# Side-chain changes in a minibinder against a C-type lectin domain protein

A binder at this site had to satisfy several kinds of chemistry at once. The target, a C-type lectin domain-containing protein from Scleropages formosus, presented a loop with backbone groups available for hydrogen bonding, aromatic side chains next to acidic ones, and a long N-terminal helical stretch. Experiments played no part in this work, and all structures and binding effects are computational predictions.

Target sequence: MKVERDQLQMSYSLLETERDQLQTNYSSLVMAKEHYIPFFHLSSAERLKACPQGWTCFSSKLYYISTERKSWSESQKDCKERGADLVIINNEEEQDFISQFTGPFWIGLSDREREGTWKWVDGTTLQEGQGYWKENQPDNYNENESCAETAKSNSQKTWNDFQCDEKLSWICEKEG

Starting binder, 74 residues: DSEPAFGVEIEDLEFIEVIPLLNAKGIPDTYYRFFLDRKSGKYVIIHLFKGEIIQSNLVSRERLLKEIKRVLSQ

In silico complex, binder last:
């Protein structure tokens, strides 16, 4: 059964009413309407571009966001088979992008080679005091190897350390 | 029920709605825009982050309703 647009509008209106009761800042953002249209690099003659099936595009990179769960090592192996690596988060913009997804997800960071020394899958070392670790993370007193995961939260600091054998979803990245 | 929206002509899209999502700082950097594609009779969902299209999908009506509810529950 469908009254295509009418049912969509009714369902949306009910949900919108609830959202409006909680949204105090929305009306102050004049950019959410016709003047803020991030999509409006358009001409009327343009065709919609899309990311390759199964990938998400951002900042000239492709990201694979798994729906499966695997250990950290098997996740990196899966990324390699896709011509990619587990994601390396280099900056705030990339952290913000990754953080919009619920998680938890493996990222390309571990202390497997040397306990307490966190290295990205490209071999670079995460410097002390860097990164977007959750409060009190990582615990550098772990005797077992650990791998980093991220999950959406109310904070920009989202990383946590987990045992690398845990099965989690993961995010791959490659150049676009 | 979902596929990339390759080649869909922009002028064939009929706007339905836009839903902004706030980040942890309370700033709307994520948008979902919803359209009807008149040529196919299917719907298009465009996921934007900081002005970039990070995903665009051509979907059925059932999938559209499911995604609207999912997005609004975030």
């Amino acid at each position: 059964m469908k009254v295509e647009r009418d049912q969509l509008q009714m369902s949306y209106s009910l949900l919108e009413t609830e959202r409006d009761q909680l949204q105090t800042n929305y009306s102050s953002l004049v950019m959410a309407k016709e003047h803020y249209i991030p999509f409006f690099h358009l001409s009327s003659a343009e065709r919609l571009k899309a990311c390759p099936q199964g990938w998400t595009c951002f900042s000239s990179k492709l990201y694979y966001i798994s729906t499966e769960r695997k250990s950290w090592s098997e996740s990196q192996k899966d990324c390699k088979e896709r011509g990619a690596d587990l994601v390396i988060i280099n900056n705030e913009e990339e952290q913000d992008f990754i953080s919009q997804f619920t998680g938890p997800f493996w990222i390309g960071l571990s202390d497997r080679e040397r306990e307490g020394t966190w290295k990205w899958v490209d071999g670079t070392t995460l410097q002390e005091g860097q990164g977007y670790w959750k409060e009190n993370q990582p615990d550098n007193y772990n005797e077992n190897e650990s791998c980093a995961e991220t999950a959406k939260s109310n904070s920009q600091k989202t990383w946590n350390d987990f045992q690398c054998d845990e099965k989690l979803s993961w995010i791959c990245e490659k150049e676009g | 029920d979902s596929e990339p929206a390759f080649g869909v002509e922009i002028e064939d899209l009929e706007f339905i709605e836009v839903i902004p999502l706030l980040n942890a700082k309370g700033i709307p950097d994520t948008y979902y825009r919803f359209f009807l594609d008149r040529k196919s009779g299917k719907y298009v969902i465009i996921h934007l982050f900081k002005g970039e299209i990070i995903q665009s999908n051509l979907v059925s009506r059932e999938r559209l309703l499911k995604e609207i509810k999912r997005v609004l529950s975030q």

In the starting model, binder residues 6–11 followed the target's S44–A50 loop, strands 4 and 5 met the target's F58 and F97, and the binder's helix lay against the target's L8, Y12 and L15. Each variant was made from, and compared with, the working design, meaning the best binder up to that point.

## E17D

Carrying E17D, the binder formed a predicted interaction with the target that about matched that of the working design. The glutamate in strand 2 had rested against the target's Y12. Aspartate, one methylene shorter, made no steady contact, while the binder's V18 gained one with the target's K33. The Y12 contact appeared dispensable, and the change was not kept.

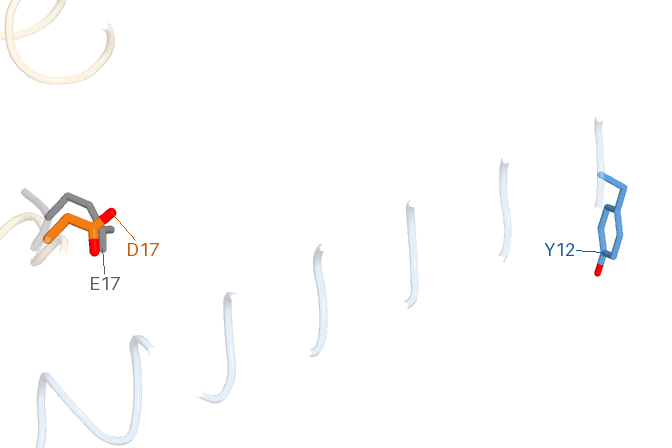
E17D beside the target's Y12, with the old side chain in gray, the new one in orange and target residues in blue. Throughout, dashed lines are the polar contacts of just the one model drawn; the discussion ignores those that don't recur across predictions.

## L65P

After L65P, the binder was predicted to hold the target far more loosely than the working design did. The helical leucine had touched the target's L8, but the variant could not be placed reliably on the target. Proline lacks the amide hydrogen that a helix needs, so it may have damaged the binder's fold. Leucine was retained.

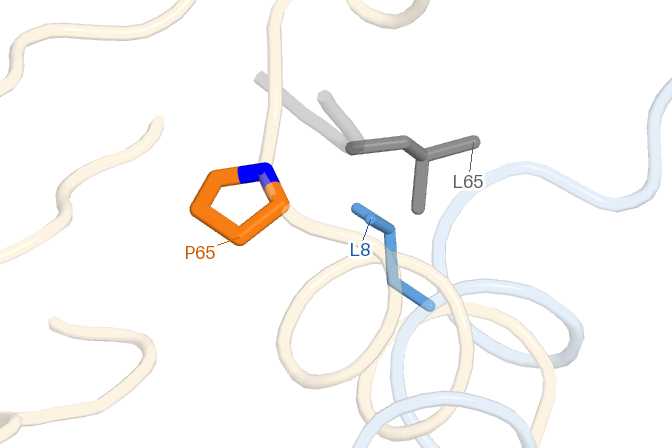
L65P near the target's L8, with the variant laid onto the earlier design's pose.

## Y43K

Of the working design and the Y43K variant, the better predicted binder was by far the working design. The tyrosine in strand 4 had also lain against the target's L8, and this variant likewise had no trustworthy binding geometry. Replacing an aromatic ring with a flexible cation could have disturbed either that nonpolar contact or the binder's own core. The change was discarded.

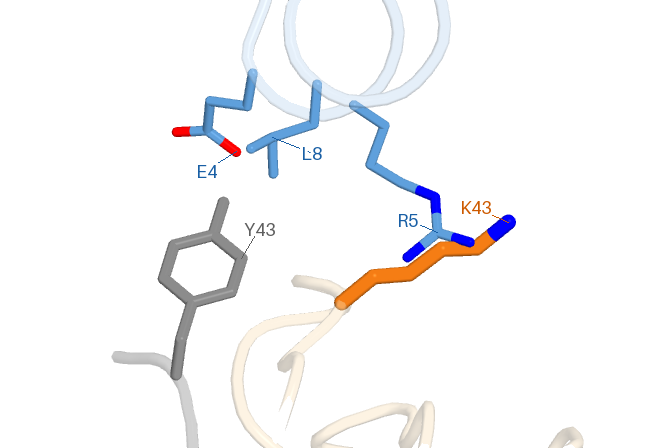
Y43K near the target's E4, R5 and L8, with the variant laid onto the earlier design's pose.

## K50R

With K50R, the modelled interaction was stronger than that of the working design. Lysine, in the loop between strands 4 and 5, had formed a salt bridge with the target's D96. Arginine preserved the bridge and also lay closely against that aspartate, its broad guanidinium group plausibly offering more contact surface for the same charge. This variant became the working design.

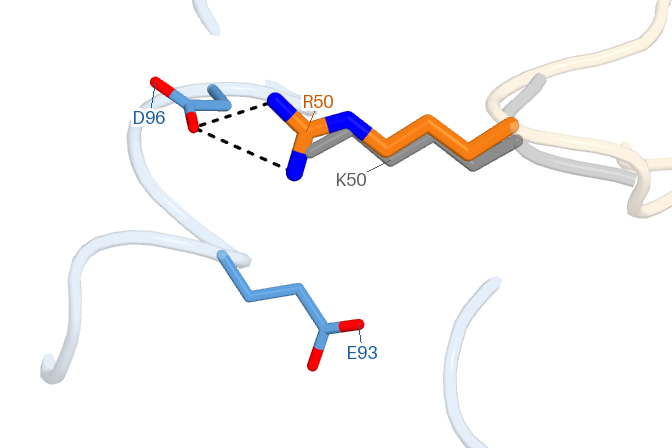
K50R with the target's E93 and D96.

## L22M

After L22M, the binder was expected to hold the target about as tightly as the working design did. Neither residue at this loop position contacted the target consistently, so exchanging one nonpolar side chain for another probably left the interface with little to gain or lose. Leucine stayed.

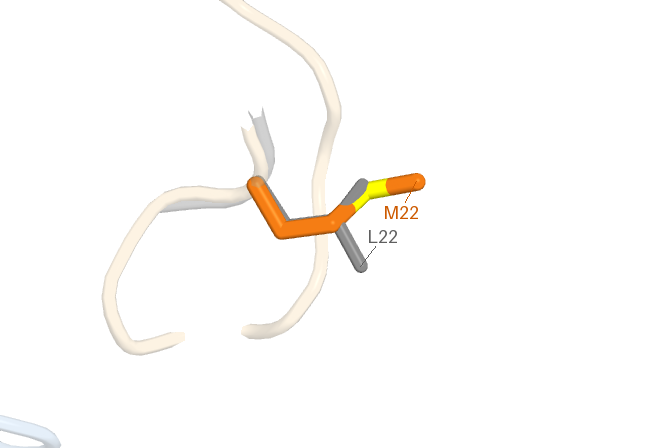
L22M, with the old binder laid onto the new pose and no target residue close enough to be drawn.

## G7R

Between the working design and the G7R variant, the prediction favored the working design. The loop glycine had hydrogen-bonded through its backbone to the target's R47 and L48. Arginine lost these bonds and put a positive charge near R47. The binder shifted, and its F6 and R33 reached the target's L48 and F40, respectively, but its S2 and P4 left the target's Q53 and its V8 lost its backbone bond to L48. Bulk and repulsion probably both interfered, and glycine was kept.

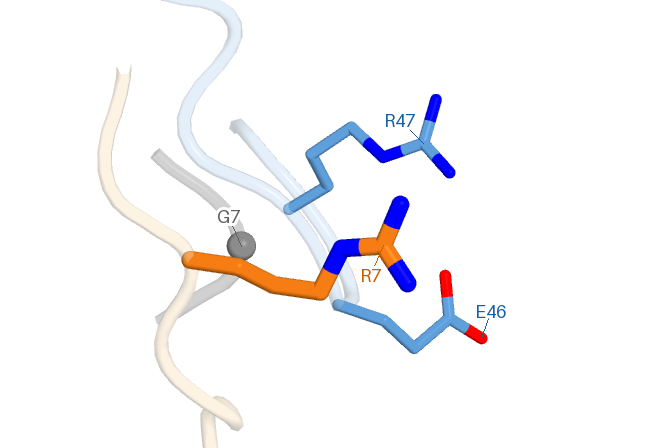
G7R near the target's E46 and R47, with the old binder laid onto the new pose.

## R33P

Carrying R33P, the binder had a far weaker computed interaction than the working design. The arginine in strand 3 had touched the target's H35, whereas the variant yielded no dependable pose. Proline cannot donate a backbone hydrogen bond and fits poorly within a sheet, so distortion of the strand was a likely cause. The change was dropped.

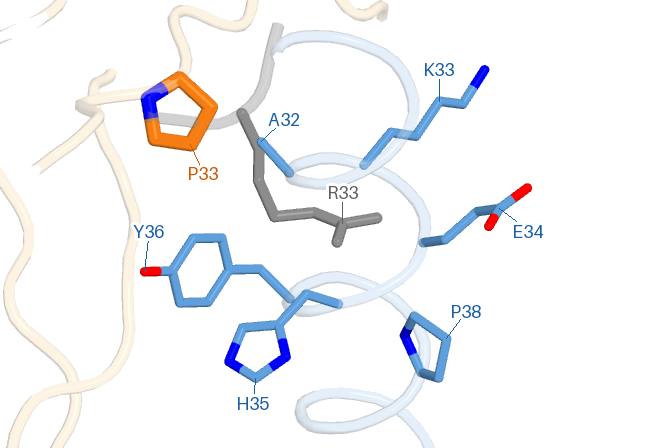
R33P beside target residues A32 to Y36 and P38.

## F6D

After F6D, the binder was predicted to hold the target more tightly than the working design did. The loop phenylalanine had simply leaned on the target's A50. Aspartate maintained that contact and added a hydrogen bond to the A50 backbone, although the binder's S56 lost its bond to the backbone of the target's K49. A small hydrogen-bond acceptor seemed to suit this stretch of main chain better than a ring. F6D joined K50R in the working design.

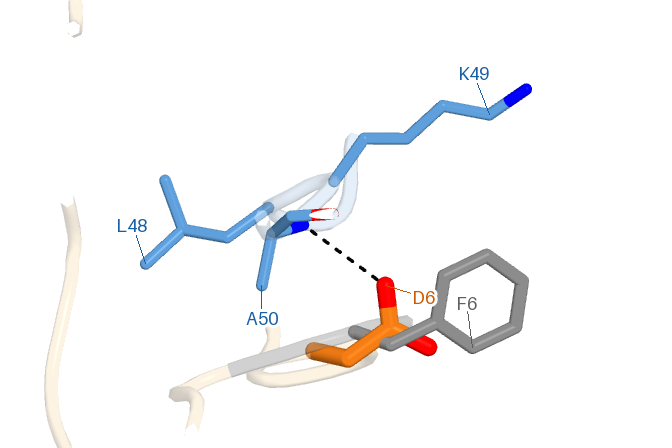
F6D with the target's L48, K49 and A50.

## E52V

Of the working design and the E52V variant, the former was the better predicted binder. The glutamate in strand 5 had lain against the target's F58 and hydrogen-bonded to the backbone of S59. Valine kept neither contact, presumably because it was too short for the ring and had no polar group for the backbone. Glutamate remained.

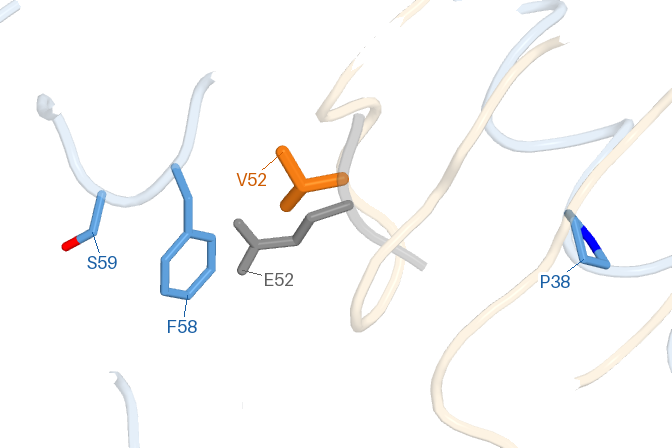
E52V with the target's P38, F58 and S59.

## I53N

With I53N, the modelled interaction was weaker than that of the working design. The isoleucine in strand 5 had only grazed the target's L48 and C57. Asparagine met the target's K49 and bonded to it through its own backbone. The binder moved, gaining contacts with the target's Y36, L42 and W55, but its D6 and G7 lost their hydrogen bonds to the target's R47–A50 segment. The new contacts apparently did not repay that loss, and the change was not adopted.

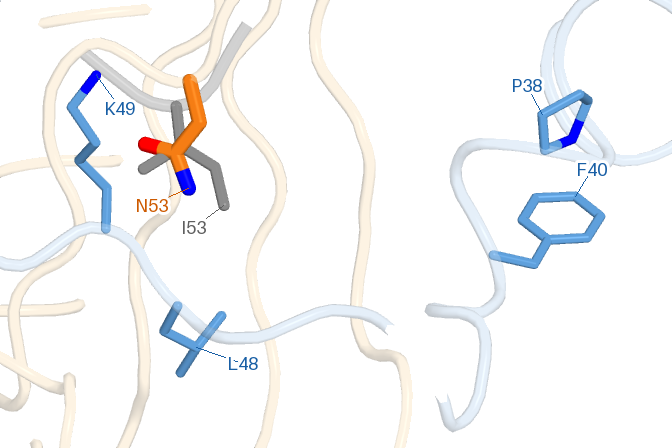
I53N with the target's P38, F40, L48 and K49.

## F49Y

After F49Y, the binder was expected to hold the target more loosely than the working design did. The phenylalanine in strand 4 had sat against the target's F58, D96 and F97. Tyrosine retained the aromatic contacts, reached the target's Q100 and hydrogen-bonded to the D96 backbone. However, the pose changed, the binder's H47 lost its bond to Q100, and its A24 left the target's S155. Accommodating the hydroxyl may have cost more than it returned, and phenylalanine stayed.

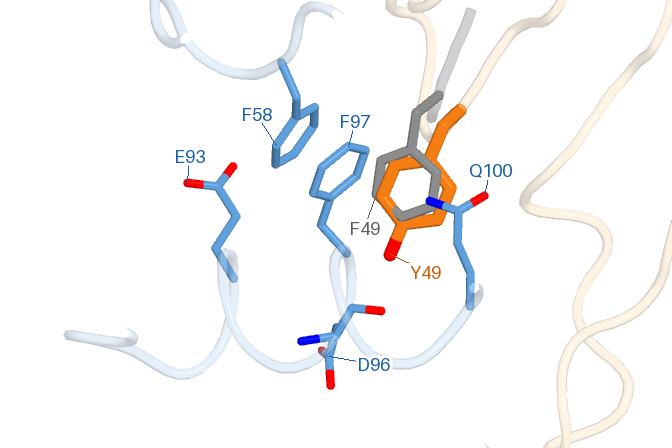
F49Y among the target's F58, E93, D96, F97 and Q100.

## T30V

Of the working design and the T30V variant, the better predicted binder was the variant. Threonine in strand 3 had made only glancing contact with the target's Q100, whereas valine settled against it. The two residues are similar in shape, so the benefit probably came from presenting a methyl group instead of a hydroxyl to the glutamine's aliphatic portion. The working design now carried F6D/T30V/K50R.

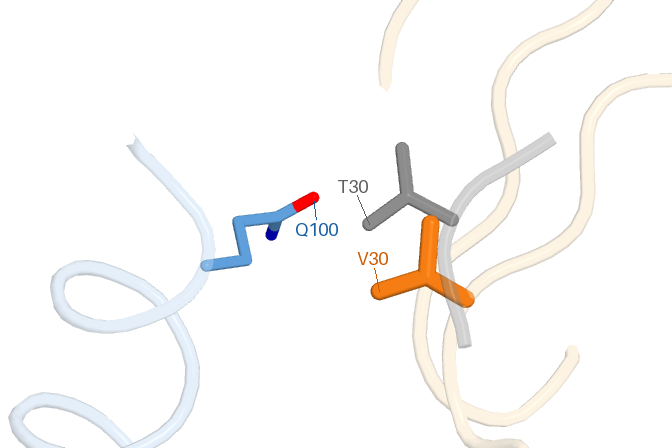
T30V with the target's Q100.

## L13A

Carrying L13A, the binder formed a weaker predicted interaction than the working design. The leucine in strand 2 had just brushed the target's L48, and alanine had no steady contact. As the pose shifted, the binder's Y31 met the target's Y36, but its V8 side chain lost contact with L48. Leucine may have supported the nonpolar cluster around that target residue, and it was retained.

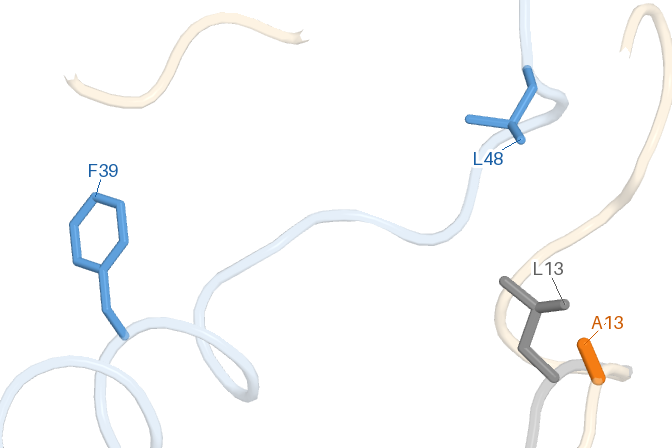
L13A near the target's F39 and L48.

## K69E

After K69E, the binder's modelled hold on the target was about as tight as that of the working design. The pose moved, but neither residue at this helical position had a lasting target contact. The reversed charge presumably had no partner to attract or repel, and the change was not carried forward.

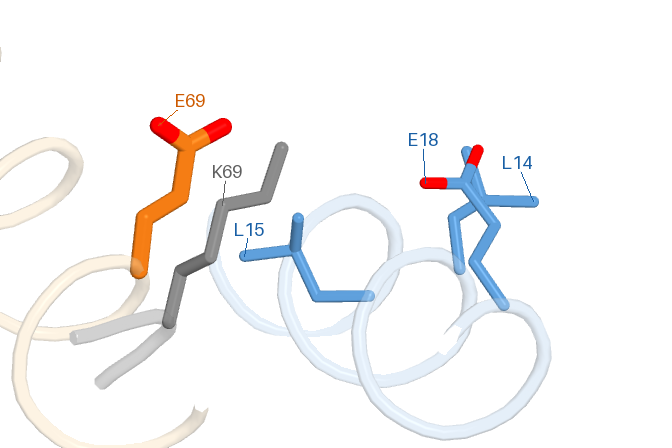
K69E near the target's L14, L15 and E18.

## I19W

Between the working design and the I19W variant, the prediction favored the working design. Neither isoleucine nor tryptophan at this strand 2 position engaged the target steadily, so direct contacts did not explain the result. The pose did shift, perhaps because the bulky indole altered the binder's internal packing. Isoleucine was kept.

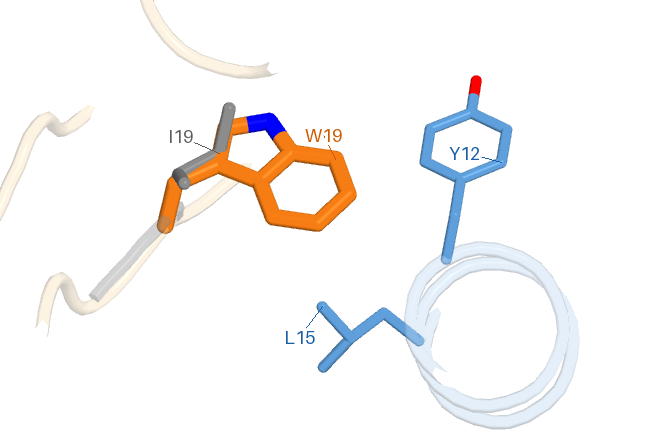
I19W near the target's Y12 and L15, with the old binder laid onto the new pose.

## I54T

With I54T, the computed interaction was weaker than that of the working design. The isoleucine in strand 5 had contacted the target's T56, C57, F58 and F97 and shared a backbone hydrogen bond with C57. Threonine kept all of this except the T56 contact, but the binder shifted and its H47 left the target's F101. A smaller, polar side chain probably filled this aromatic patch less well, and the change was rejected.

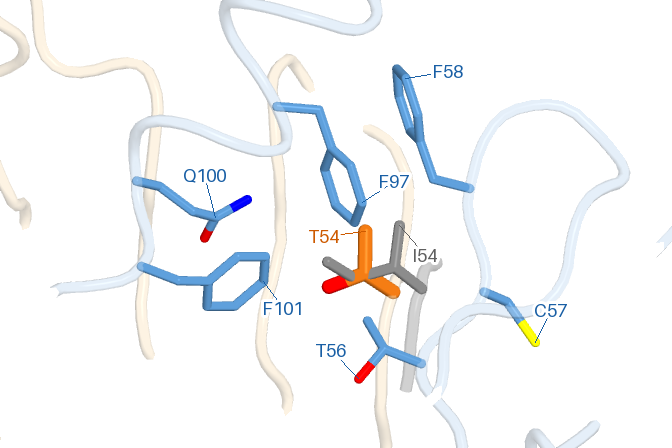
I54T with the target's T56, C57, F58, F97, Q100 and F101.

## A5K

After A5K, the binder was predicted to hold the target far more loosely than the working design did. The loop alanine had lightly touched the target's L48 and A50. Lysine found no steady partner and the pose changed, separating the binder's P4 from the target's Q53 and its D6 from A50. The long cation seemed incompatible with the close approach of this segment, so alanine remained.

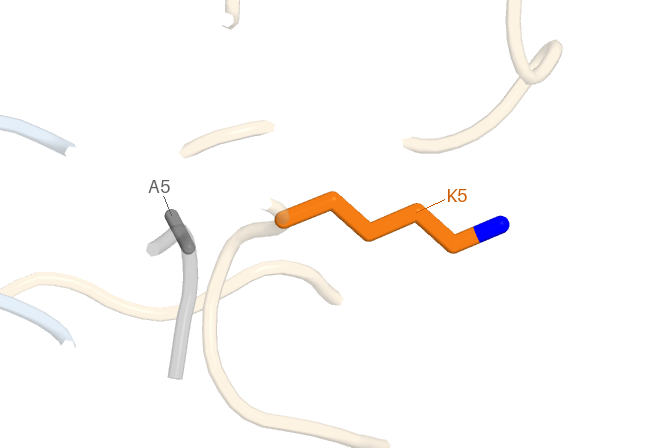
A5K, with the old binder laid onto the new pose and no target residue close enough to be drawn.

## L65I

Of the working design and the L65I variant, neither was the better predicted binder. By this stage the helical leucine had no steady target contact, and isoleucine made none. The pose shifted and the binder's I10 left the target's L48 without evident cost. This tolerance was consistent with the earlier proline having harmed the helix itself. Leucine stayed.

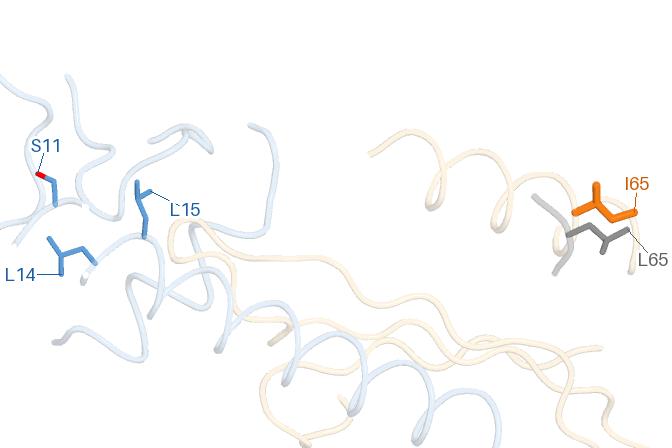
L65I near the target's S11, L14 and L15.

## The F6D/T30V/K50R design

The best design overall carried F6D/T30V/K50R. It was predicted to bind far better than the starting design, and its interface was modelled with confidence.

Final binder: DSEPADGVEIEDLEFIEVIPLLNAKGIPDVYYRFFLDRKSGKYVIIHLFRGEIIQSNLVSRERLLKEIKRVLSQ

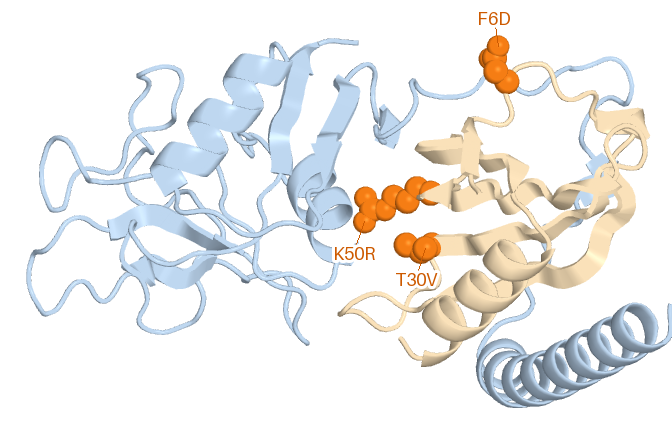
The final complex, with the target in pale blue, the binder in pale orange and the side chains that differ from the start as orange spheres.

## What the predictions favor

Along the target's E46–A50 loop, the predictions favored close backbone pairing through the binder's G7, V8 and I10, supported by a salt bridge from the binder's E9 to the target's R47. Binder positions 5 and 7 were best left small, and position 6 preferred aspartate, which bonded to the target's A50 backbone.

At the target's F58 and F97, the favored binder residues were the nonpolar F49 and I54, with glutamate at position 52 reaching the target's S59 backbone. Around this patch, the target's D96 preferred arginine to lysine at binder position 50, and its Q100 was well served by the binder's V30 and hydrogen-bonding H47. The binder's K25 retained a salt bridge with the target's E92.

The predictions argued against long cations at binder positions 5 and 7, hydroxyl groups at 49 and 54, and proline in the helix or strand 3. They also disfavored disturbing the binder's L13, I19, Y43 and I53, which may play supporting roles despite having little or no target contact in the final model. Binder positions 17, 22 and 69 tolerated the changes tried, as did 65 with isoleucine, but offered no predicted gain.